The target is a bacterial RNA-binding protein, or possibly one domain of it. Its site combines β-strands near both ends of the chain with a short helical patch and neighboring loops.

Target sequence: MTTLAFALDGEYIELKSLLKLTDLVSSGGEAKVVIDDGQVTVDGQVETRKACKIRLGQVVEFAGTRILIEAP

Starting antibody Fv: VH: EVQLLESGGGLVQPGGSLRLSCAASGFTLKKNVMSWVRQAPGKGLEWVSSIINIDDSIYYADSVKGRFTISRDNSKNTLYLQMNSLRAEDTAVYYCARRPLVVPVGEPYGPVWGQGTTVTVSS VL: QAVLTQPASLSASPGASASLTCTLRSGISVGSYNIYWYQQKPGSPPQYLLRYRSDSDKQQGSGVPSRFSGSKDASANAGILLISGLQSEDEADYYCMIYRSYAYVFGGGTKLTVL

In silico complex, binder last:
Amino acid sequence: MTTLAFALDGEYIELKSLLKLTDLVSSGGEAKVVIDDGQVTVDGQVETRKACKIRLGQVVEFAGTRILIEAP
Amino acid sequence: EVQLLESGGGLVQPGGSLRLSCAASGFTLKKNVMSWVRQAPGKGLEWVSSIINIDDSIYYADSVKGRFTISRDNSKNTLYLQMNSLRAEDTAVYYCARRPLVVPVGEPYGPVWGQGTTVTVSS
Amino acid sequence: QAVLTQPASLSASPGASASLTCTLRSGISVGSYNIYWYQQKPGSPPQYLLRYRSDSDKQQGSGVPSRFSGSKDASANAGILLISGLQSEDEADYYCMIYRSYAYVFGGGTKLTVL
């Protein structure tokens, strides 16, 4: 289990963009596929909405990586 | 270790152009927010521009929009600032700065700054 | 309208404490931000001192003495840099900064004089 912190500069980031900016997927298309397949959790719940808004204090998990959403 | 080294400063006349470079070592530009910050003589710090190196998002201060262009060359691990239509008020020390977008938990988020390069715009 | 406001100057005696304020513009809550502090001496680049978001989420810069500390005053919508046990070497300009929309947003700086 790898734990990363992502520095969120705005009110939110869309889940697909988060996966791309953390380099966990190589493209927006790959992000859509893995989210659609139910491989991503947000705060412990499977999330299938590619445009789900992710905010400060949330936790996203994918492929053995845990991402903490923190202020920059 | 993470280091940033600015170069390309100098004396230029109003209306002229300069290109600043910032050579990065100890990290790759990917997964970072790279920025230029300047300080005019006797004045405070002013953010100029940022680029998010993974997806090419680019942001400029209003004072430089349309005149300055930030860019990078990831193969050379180098950040650039192309400055056109220079004015006397652009006279400043220009710093390159790096902030991680993603870090392992427990690592510092604080920016790393270069030593600066001086731009003087004067007749 | 400035996003961050700092008093232009502050004086304090050696051995005393100085409390430097960094007030955020109305509509921008101090509670949401890491407040970064920098020290700058004449002829030198700014040096990172610390950041403060909360007592459980803060960071001291490498080599920065513990007499430098951060806090917030929510009622004043302000970040605070406290320098205790002032020494003559603490005479410098002090800048606060927040990250906002991928920009570095700086205060105007406070010149601290140690008399």

All structures are modeled, and every verdict on binding is predicted from those models rather than measured. HC and LC mark antibody heavy- and light-chain residues, numbered sequentially along each chain; residues without a chain label belong to the target.

Initially, CDR-H3 pairs with the target's first strand, forming backbone hydrogen bonds from HC Leu101, HC Val103 and HC Val105 to Ala7, Ala5 and Thr3, respectively. Each mutant is made from, and compared with, the best design so far, called the baseline.

## Mutant 1: HC 99 and 103

The edits are HC arginine 99 to isoleucine and HC valine 103 to asparagine, both in CDR-H3. The arginine forms a salt bridge with Asp9, and the valine pairs with the Ala5 backbone. A large loss is predicted. No reliable binding pose emerges, so any explanation is tentative: isoleucine cannot replace the charge, and asparagine favors strand geometry less than valine.

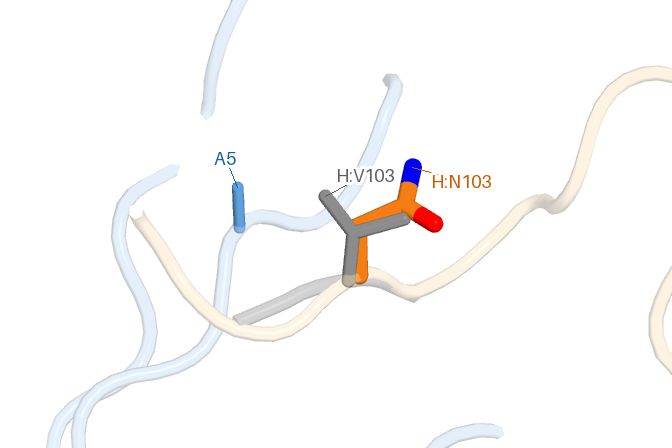
HC valine 103 to asparagine is shown near Ala5, with the old side chain gray, the new one orange and the target blue. Each close-up shows one of several predicted models, with close polar atoms joined by dashes; the discussion ignores those that don't recur across predictions.

## Mutant 2: HC 103

HC valine 103 to leucine alters only the residue paired with Ala5. The edit is computed to be roughly neutral and is not kept. The hydrogen bond persists, as expected of a main-chain interaction, although LC Arg53 loses contact with Ala71.

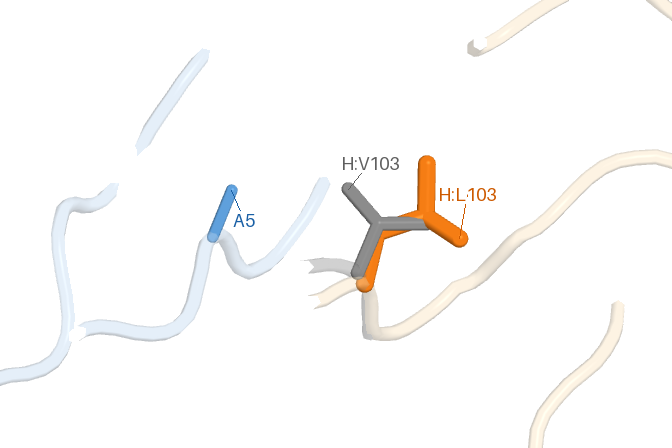
HC valine 103 to leucine is shown beside Ala5.

## Mutant 3: LC 36 and 99

LC tyrosine 36 to aspartate (CDR-L1) and LC tyrosine 99 to phenylalanine (CDR-L3) change two rings that rest against Pro72. The pair is computed to be strongly unfavorable. The aspartate makes no stable contact, and the phenylalanine only grazes Asp9 and Pro72. Asp9 gains a backbone hydrogen bond from LC Ser101 but loses its bridge to HC Arg99. Weaker proline packing and the broken bridge may both contribute.

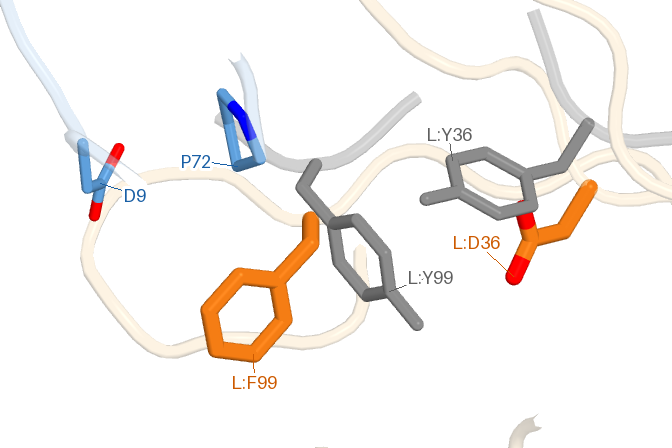
LC tyrosine 36 to aspartate and LC tyrosine 99 to phenylalanine appear with Asp9 and Pro72.

## Mutant 4: HC 102 and LC 102

HC valine 102 to threonine accompanies LC tyrosine 102 to aspartate. The CDR-H3 valine lies against Leu4 and Thr22, while the CDR-L3 tyrosine meets Asp9 through packing and a backbone hydrogen bond. The result is a predicted loss. Threonine contacts Phe6 instead, and the aspartate scarcely reaches Asp9, which picks up HC Ile52 and LC Tyr99. Polarity in a hydrophobic patch and an acid near Asp9 are both plausible costs.

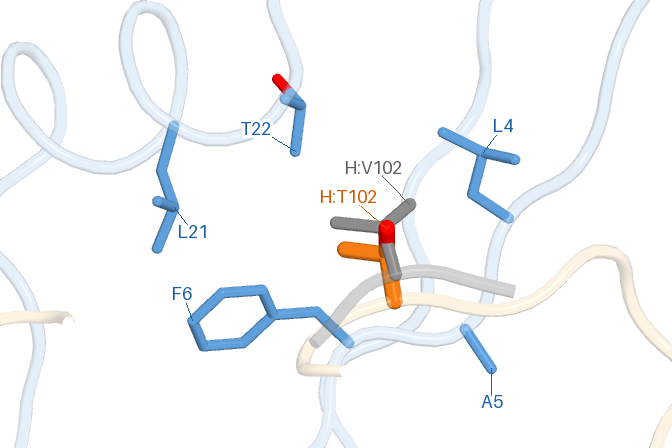
HC valine 102 to threonine is shown among Leu4, Phe6, Leu21 and Thr22.

## Mutant 5: HC 54 and 99

HC isoleucine 54 to methionine changes a CDR-H2 contact with Leu21, and HC arginine 99 to asparagine replaces the partner of Asp9. Together they are computed to be unfavorable. Methionine still meets Leu21, but asparagine has no lasting contact. HC Lys30 loses its bridge to Asp23, HC Leu101 leaves Phe6, and LC Asp57 approaches the like-charged Glu70. Poorer charge pairing is a likely cause, though neither edit is isolated.

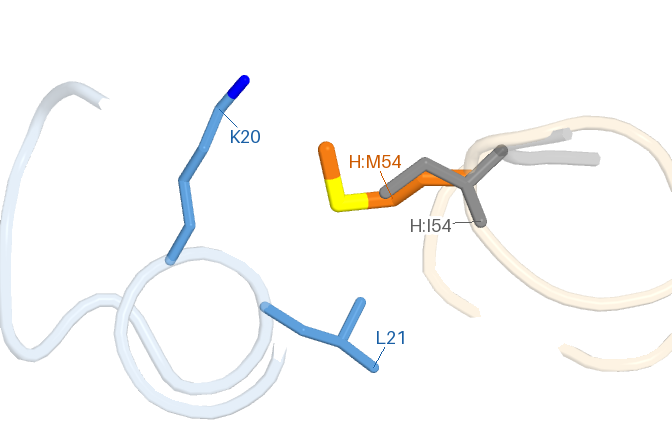
HC isoleucine 54 to methionine appears near Lys20 and Leu21, with the old binder overlaid on the new pose.

## Mutant 6: HC 99 and LC 101

HC arginine 99 to glutamine is combined with LC serine 101 to tyrosine. The arginine bridges to Asp9, which the CDR-L3 serine only brushes. The prediction is a loss. Glutamine finds no stable partner, tyrosine remains marginal, and contacts elsewhere with Asp23, Phe6 and Ala71 lapse. The added ring apparently cannot offset the missing ion pair.

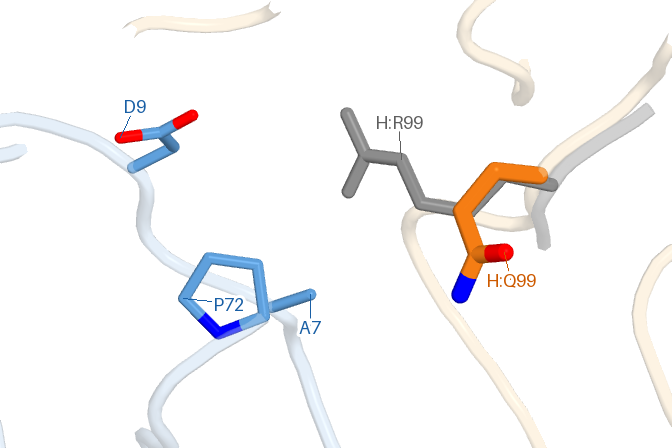
HC arginine 99 to glutamine is shown with Ala7, Asp9 and Pro72.

## Mutant 7: LC 99

LC tyrosine 99 to arginine exchanges a ring lying against Pro72 for a flexible cation. This edit is computed to be unfavorable. Arginine retains the proline contact and bridges to Asp9, and LC Asn34 gains a main-chain hydrogen bond with Pro72. However, HC Leu101 loses its bond to Ala7, and LC Tyr36 leaves Pro72. The new bridge seems to come at the expense of strand pairing and aromatic packing.

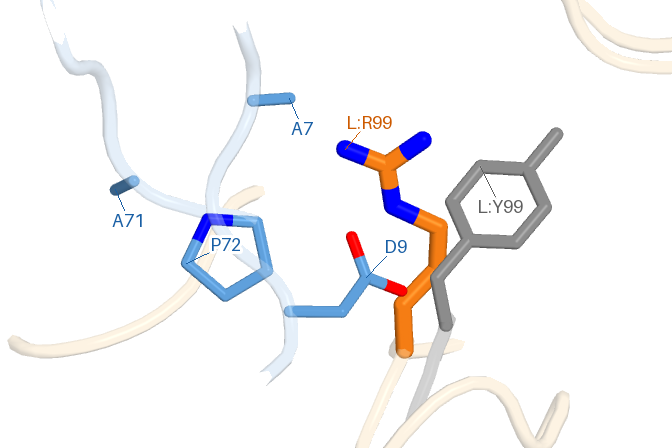
LC tyrosine 99 to arginine appears with Ala7, Asp9, Ala71 and Pro72.

## Mutant 8: HC 53

HC asparagine 53 to aspartate adds a charge at a CDR-H2 position with no consistent target contact. It gives a predicted gain and enters the baseline. The aspartate also stays clear of the target, and LC Arg53 loses contact with Ala71, so the contacts do not explain the gain.

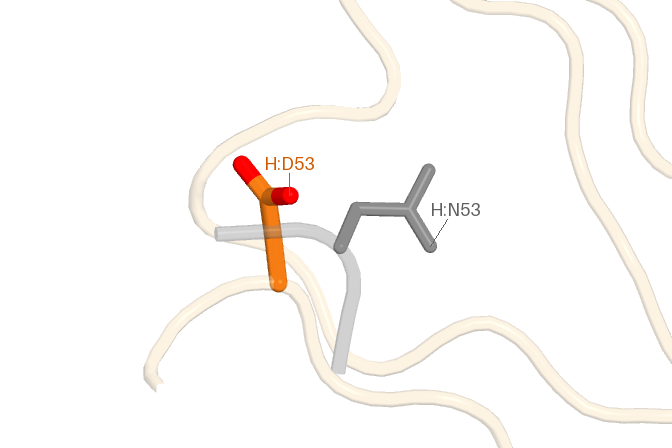
HC asparagine 53 to aspartate is shown with the old binder overlaid on the new pose and no target residue nearby.

## Mutant 9: HC 109

HC tyrosine 109 to phenylalanine removes the hydroxyl from a CDR-H3 ring seated against Ala5, Ala7 and Pro72. The edit is computed to be favorable and is carried forward. Phenylalanine keeps those contacts and adds Phe6, although HC Val105 leaves Leu4. A less polar ring probably fits this nonpolar surface more closely.

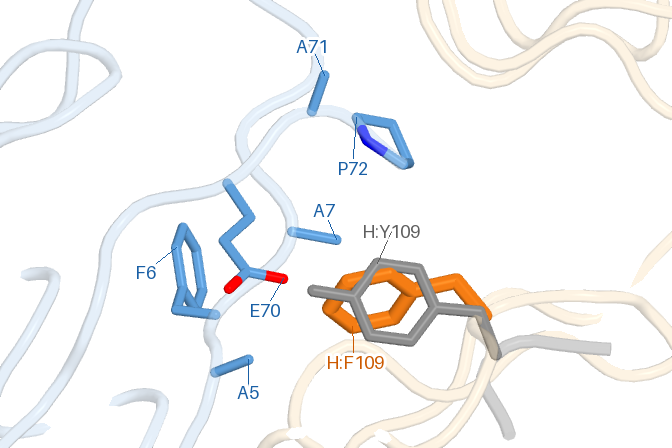
HC tyrosine 109 to phenylalanine is shown against Ala5, Phe6, Ala7 and Pro72.

## Mutant 10: LC 103

LC alanine 103 to glycine trims a CDR-L3 residue that lacks a stable target contact. Little change is predicted, and the baseline stands. Glycine likewise has no partner, while neighboring LC Tyr102 loses its hydrogen bond to Asp9, suggesting that this bond is dispensable.

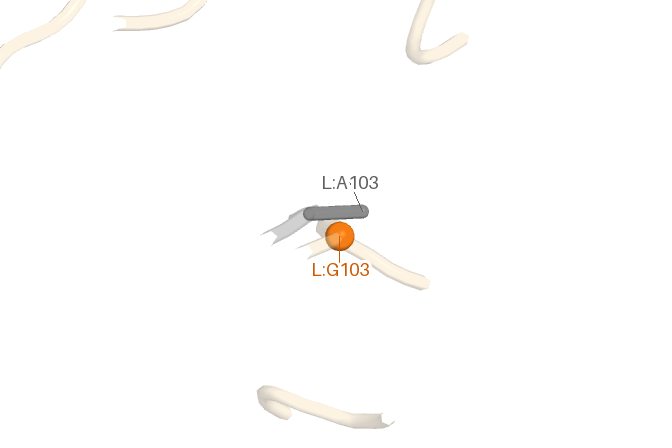
LC alanine 103 to glycine is shown with no target residue nearby.

## Mutant 11: HC 100 and 109

HC proline 100 to leucine is paired with HC phenylalanine 109 to tryptophan. The CDR-H3 proline just grazes Ala7, whereas the phenylalanine spans Ala5, Phe6, Ala7 and Pro72. A predicted loss follows. Leucine remains peripheral, tryptophan holds no steady contact, and the Asp23 bridge passes from HC Lys31 to HC Lys30. Without the proline's constraint, the loop may fail to seat the larger ring.

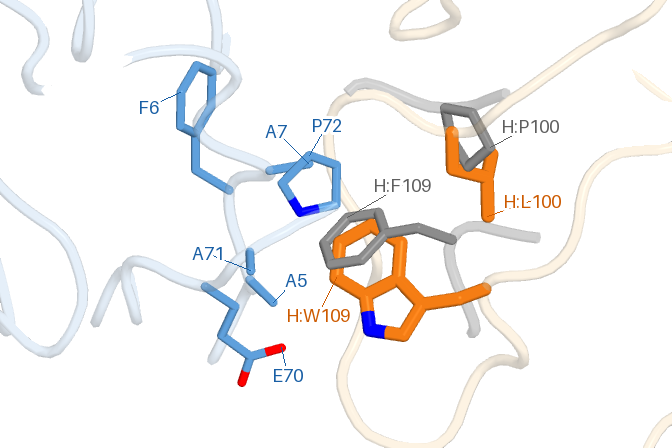
HC proline 100 to leucine and HC phenylalanine 109 to tryptophan appear with Ala5, Phe6, Ala7 and Pro72.

## Mutant 12: HC 104 and 109

HC phenylalanine 109 to tryptophan now accompanies HC proline 104 to tyrosine. The phenylalanine covers the first strand and Pro72, and this proline skims Thr3 and Leu4. The pair is computed to be about neutral and is not retained. Tyrosine rests against Thr2 and Leu4, while tryptophan covers Ala5 through Ala7 and hydrogen-bonds to Glu70 but misses Pro72. Whether tryptophan fits thus appears to depend on the surrounding loop.

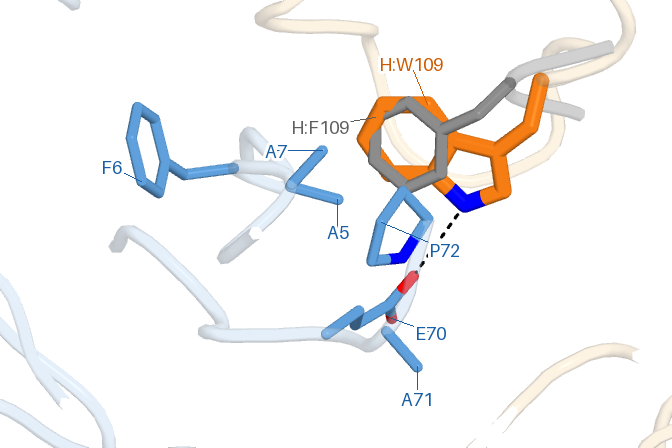
HC phenylalanine 109 to tryptophan is shown with Ala5, Phe6, Ala7, Glu70 and Pro72.

## Mutant 13: LC 104

LC tyrosine 104 to histidine alters a CDR-L3 ring with no persistent target contact. Predicted binding is essentially unchanged, so tyrosine stays. Histidine also lies off the interface, which probably explains the tolerance.

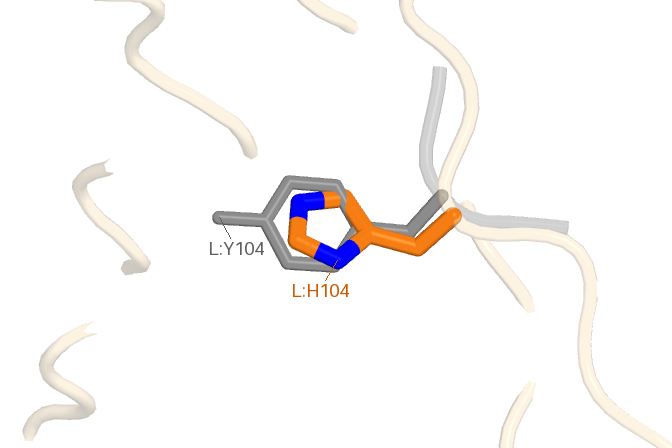
LC tyrosine 104 to histidine is shown with no target residue in range.

## Mutant 14: HC 99 and LC 101

HC arginine 99 to lysine comes with LC serine 101 to glycine. In this baseline, the arginine bridges to Asp9 and also lies against Pro72, while the serine brushes Asp9. The predicted loss is large. Lysine keeps the proline contact but not the bridge, and glycine stays marginal. HC Phe109 leaves Ala5 and Phe6, though HC Val105 gains strand contacts. Arginine's reach and forked tip may matter beyond its charge, but flexibility from glycine could also contribute.

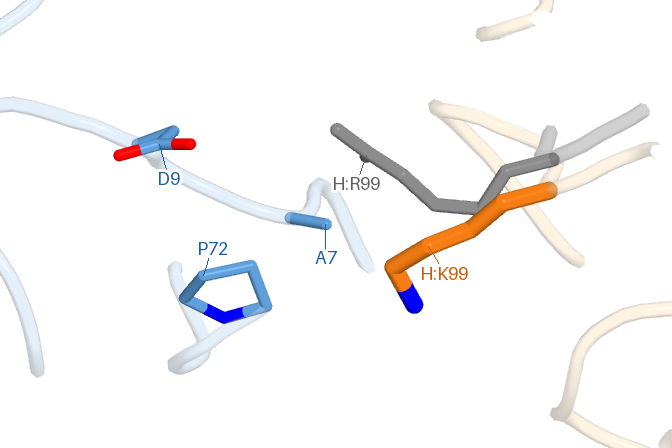
HC arginine 99 to lysine appears with Ala7, Asp9 and Pro72.

## Mutant 15: HC 55 and LC 100

The edits are HC aspartate 55 to glutamate (CDR-H2) and LC arginine 100 to histidine (CDR-L3). Neither old residue steadily contacts the target in this baseline, although the aspartate initially touches Leu21. The pair is computed to be favorable, and both edits are kept. Neither new residue makes a stable contact, leaving the source of the gain unexplained.

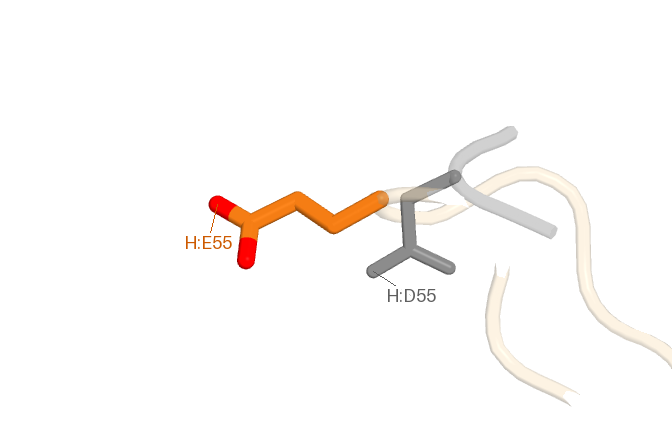
HC aspartate 55 to glutamate is shown with the old binder overlaid on the new pose and no target residue nearby.

## Final design and site preferences

Mutant 15 is the best design overall, with a large predicted gain over the start and a confidently modeled interface. It carries HC Asp53, HC Glu55, HC Phe109 and LC His100.

Final sequence: VH: EVQLLESGGGLVQPGGSLRLSCAASGFTLKKNVMSWVRQAPGKGLEWVSSIIDIEDSIYYADSVKGRFTISRDNSKNTLYLQMNSLRAEDTAVYYCARRPLVVPVGEPFGPVWGQGTTVTVSS VL: QAVLTQPASLSASPGASASLTCTLRSGISVGSYNIYWYQQKPGSPPQYLLRYRSDSDKQQGSGVPSRFSGSKDASANAGILLISGLQSEDEADYYCMIYHSYAYVFGGGTKLTVL

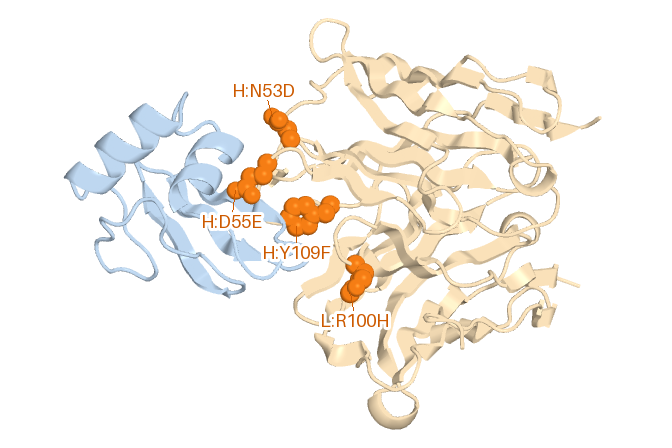
The final complex shows the target in pale blue, the binder in pale orange and the changed side chains as orange spheres.

The predictions favor a CDR-H3 that pairs with the first strand through the backbones of HC 101, 103 and 105, with valine or leucine at HC 103. They favor arginine at HC 99 for Asp9, phenylalanine at HC 109 between the strand and Pro72, and tyrosines at LC 36 and 99 around that proline, beside the hydrogen-bonding LC Asn34. Nonpolar HC Val102 and HC Ile54 cover Leu4, Phe6, Thr22 and Leu21, while HC Lys31 pairs with Asp23 and LC Tyr102 lies against Asp9. Modest edits outside direct contact can also bring predicted gains.

The predictions disfavor replacing HC Arg99, even with lysine, removing HC Pro100, making HC 102 or 103 polar, and placing acids at LC 36 or 102, although each of these appears only alongside another edit. They also caution against adding a salt bridge that disturbs strand pairing and packing around Pro72.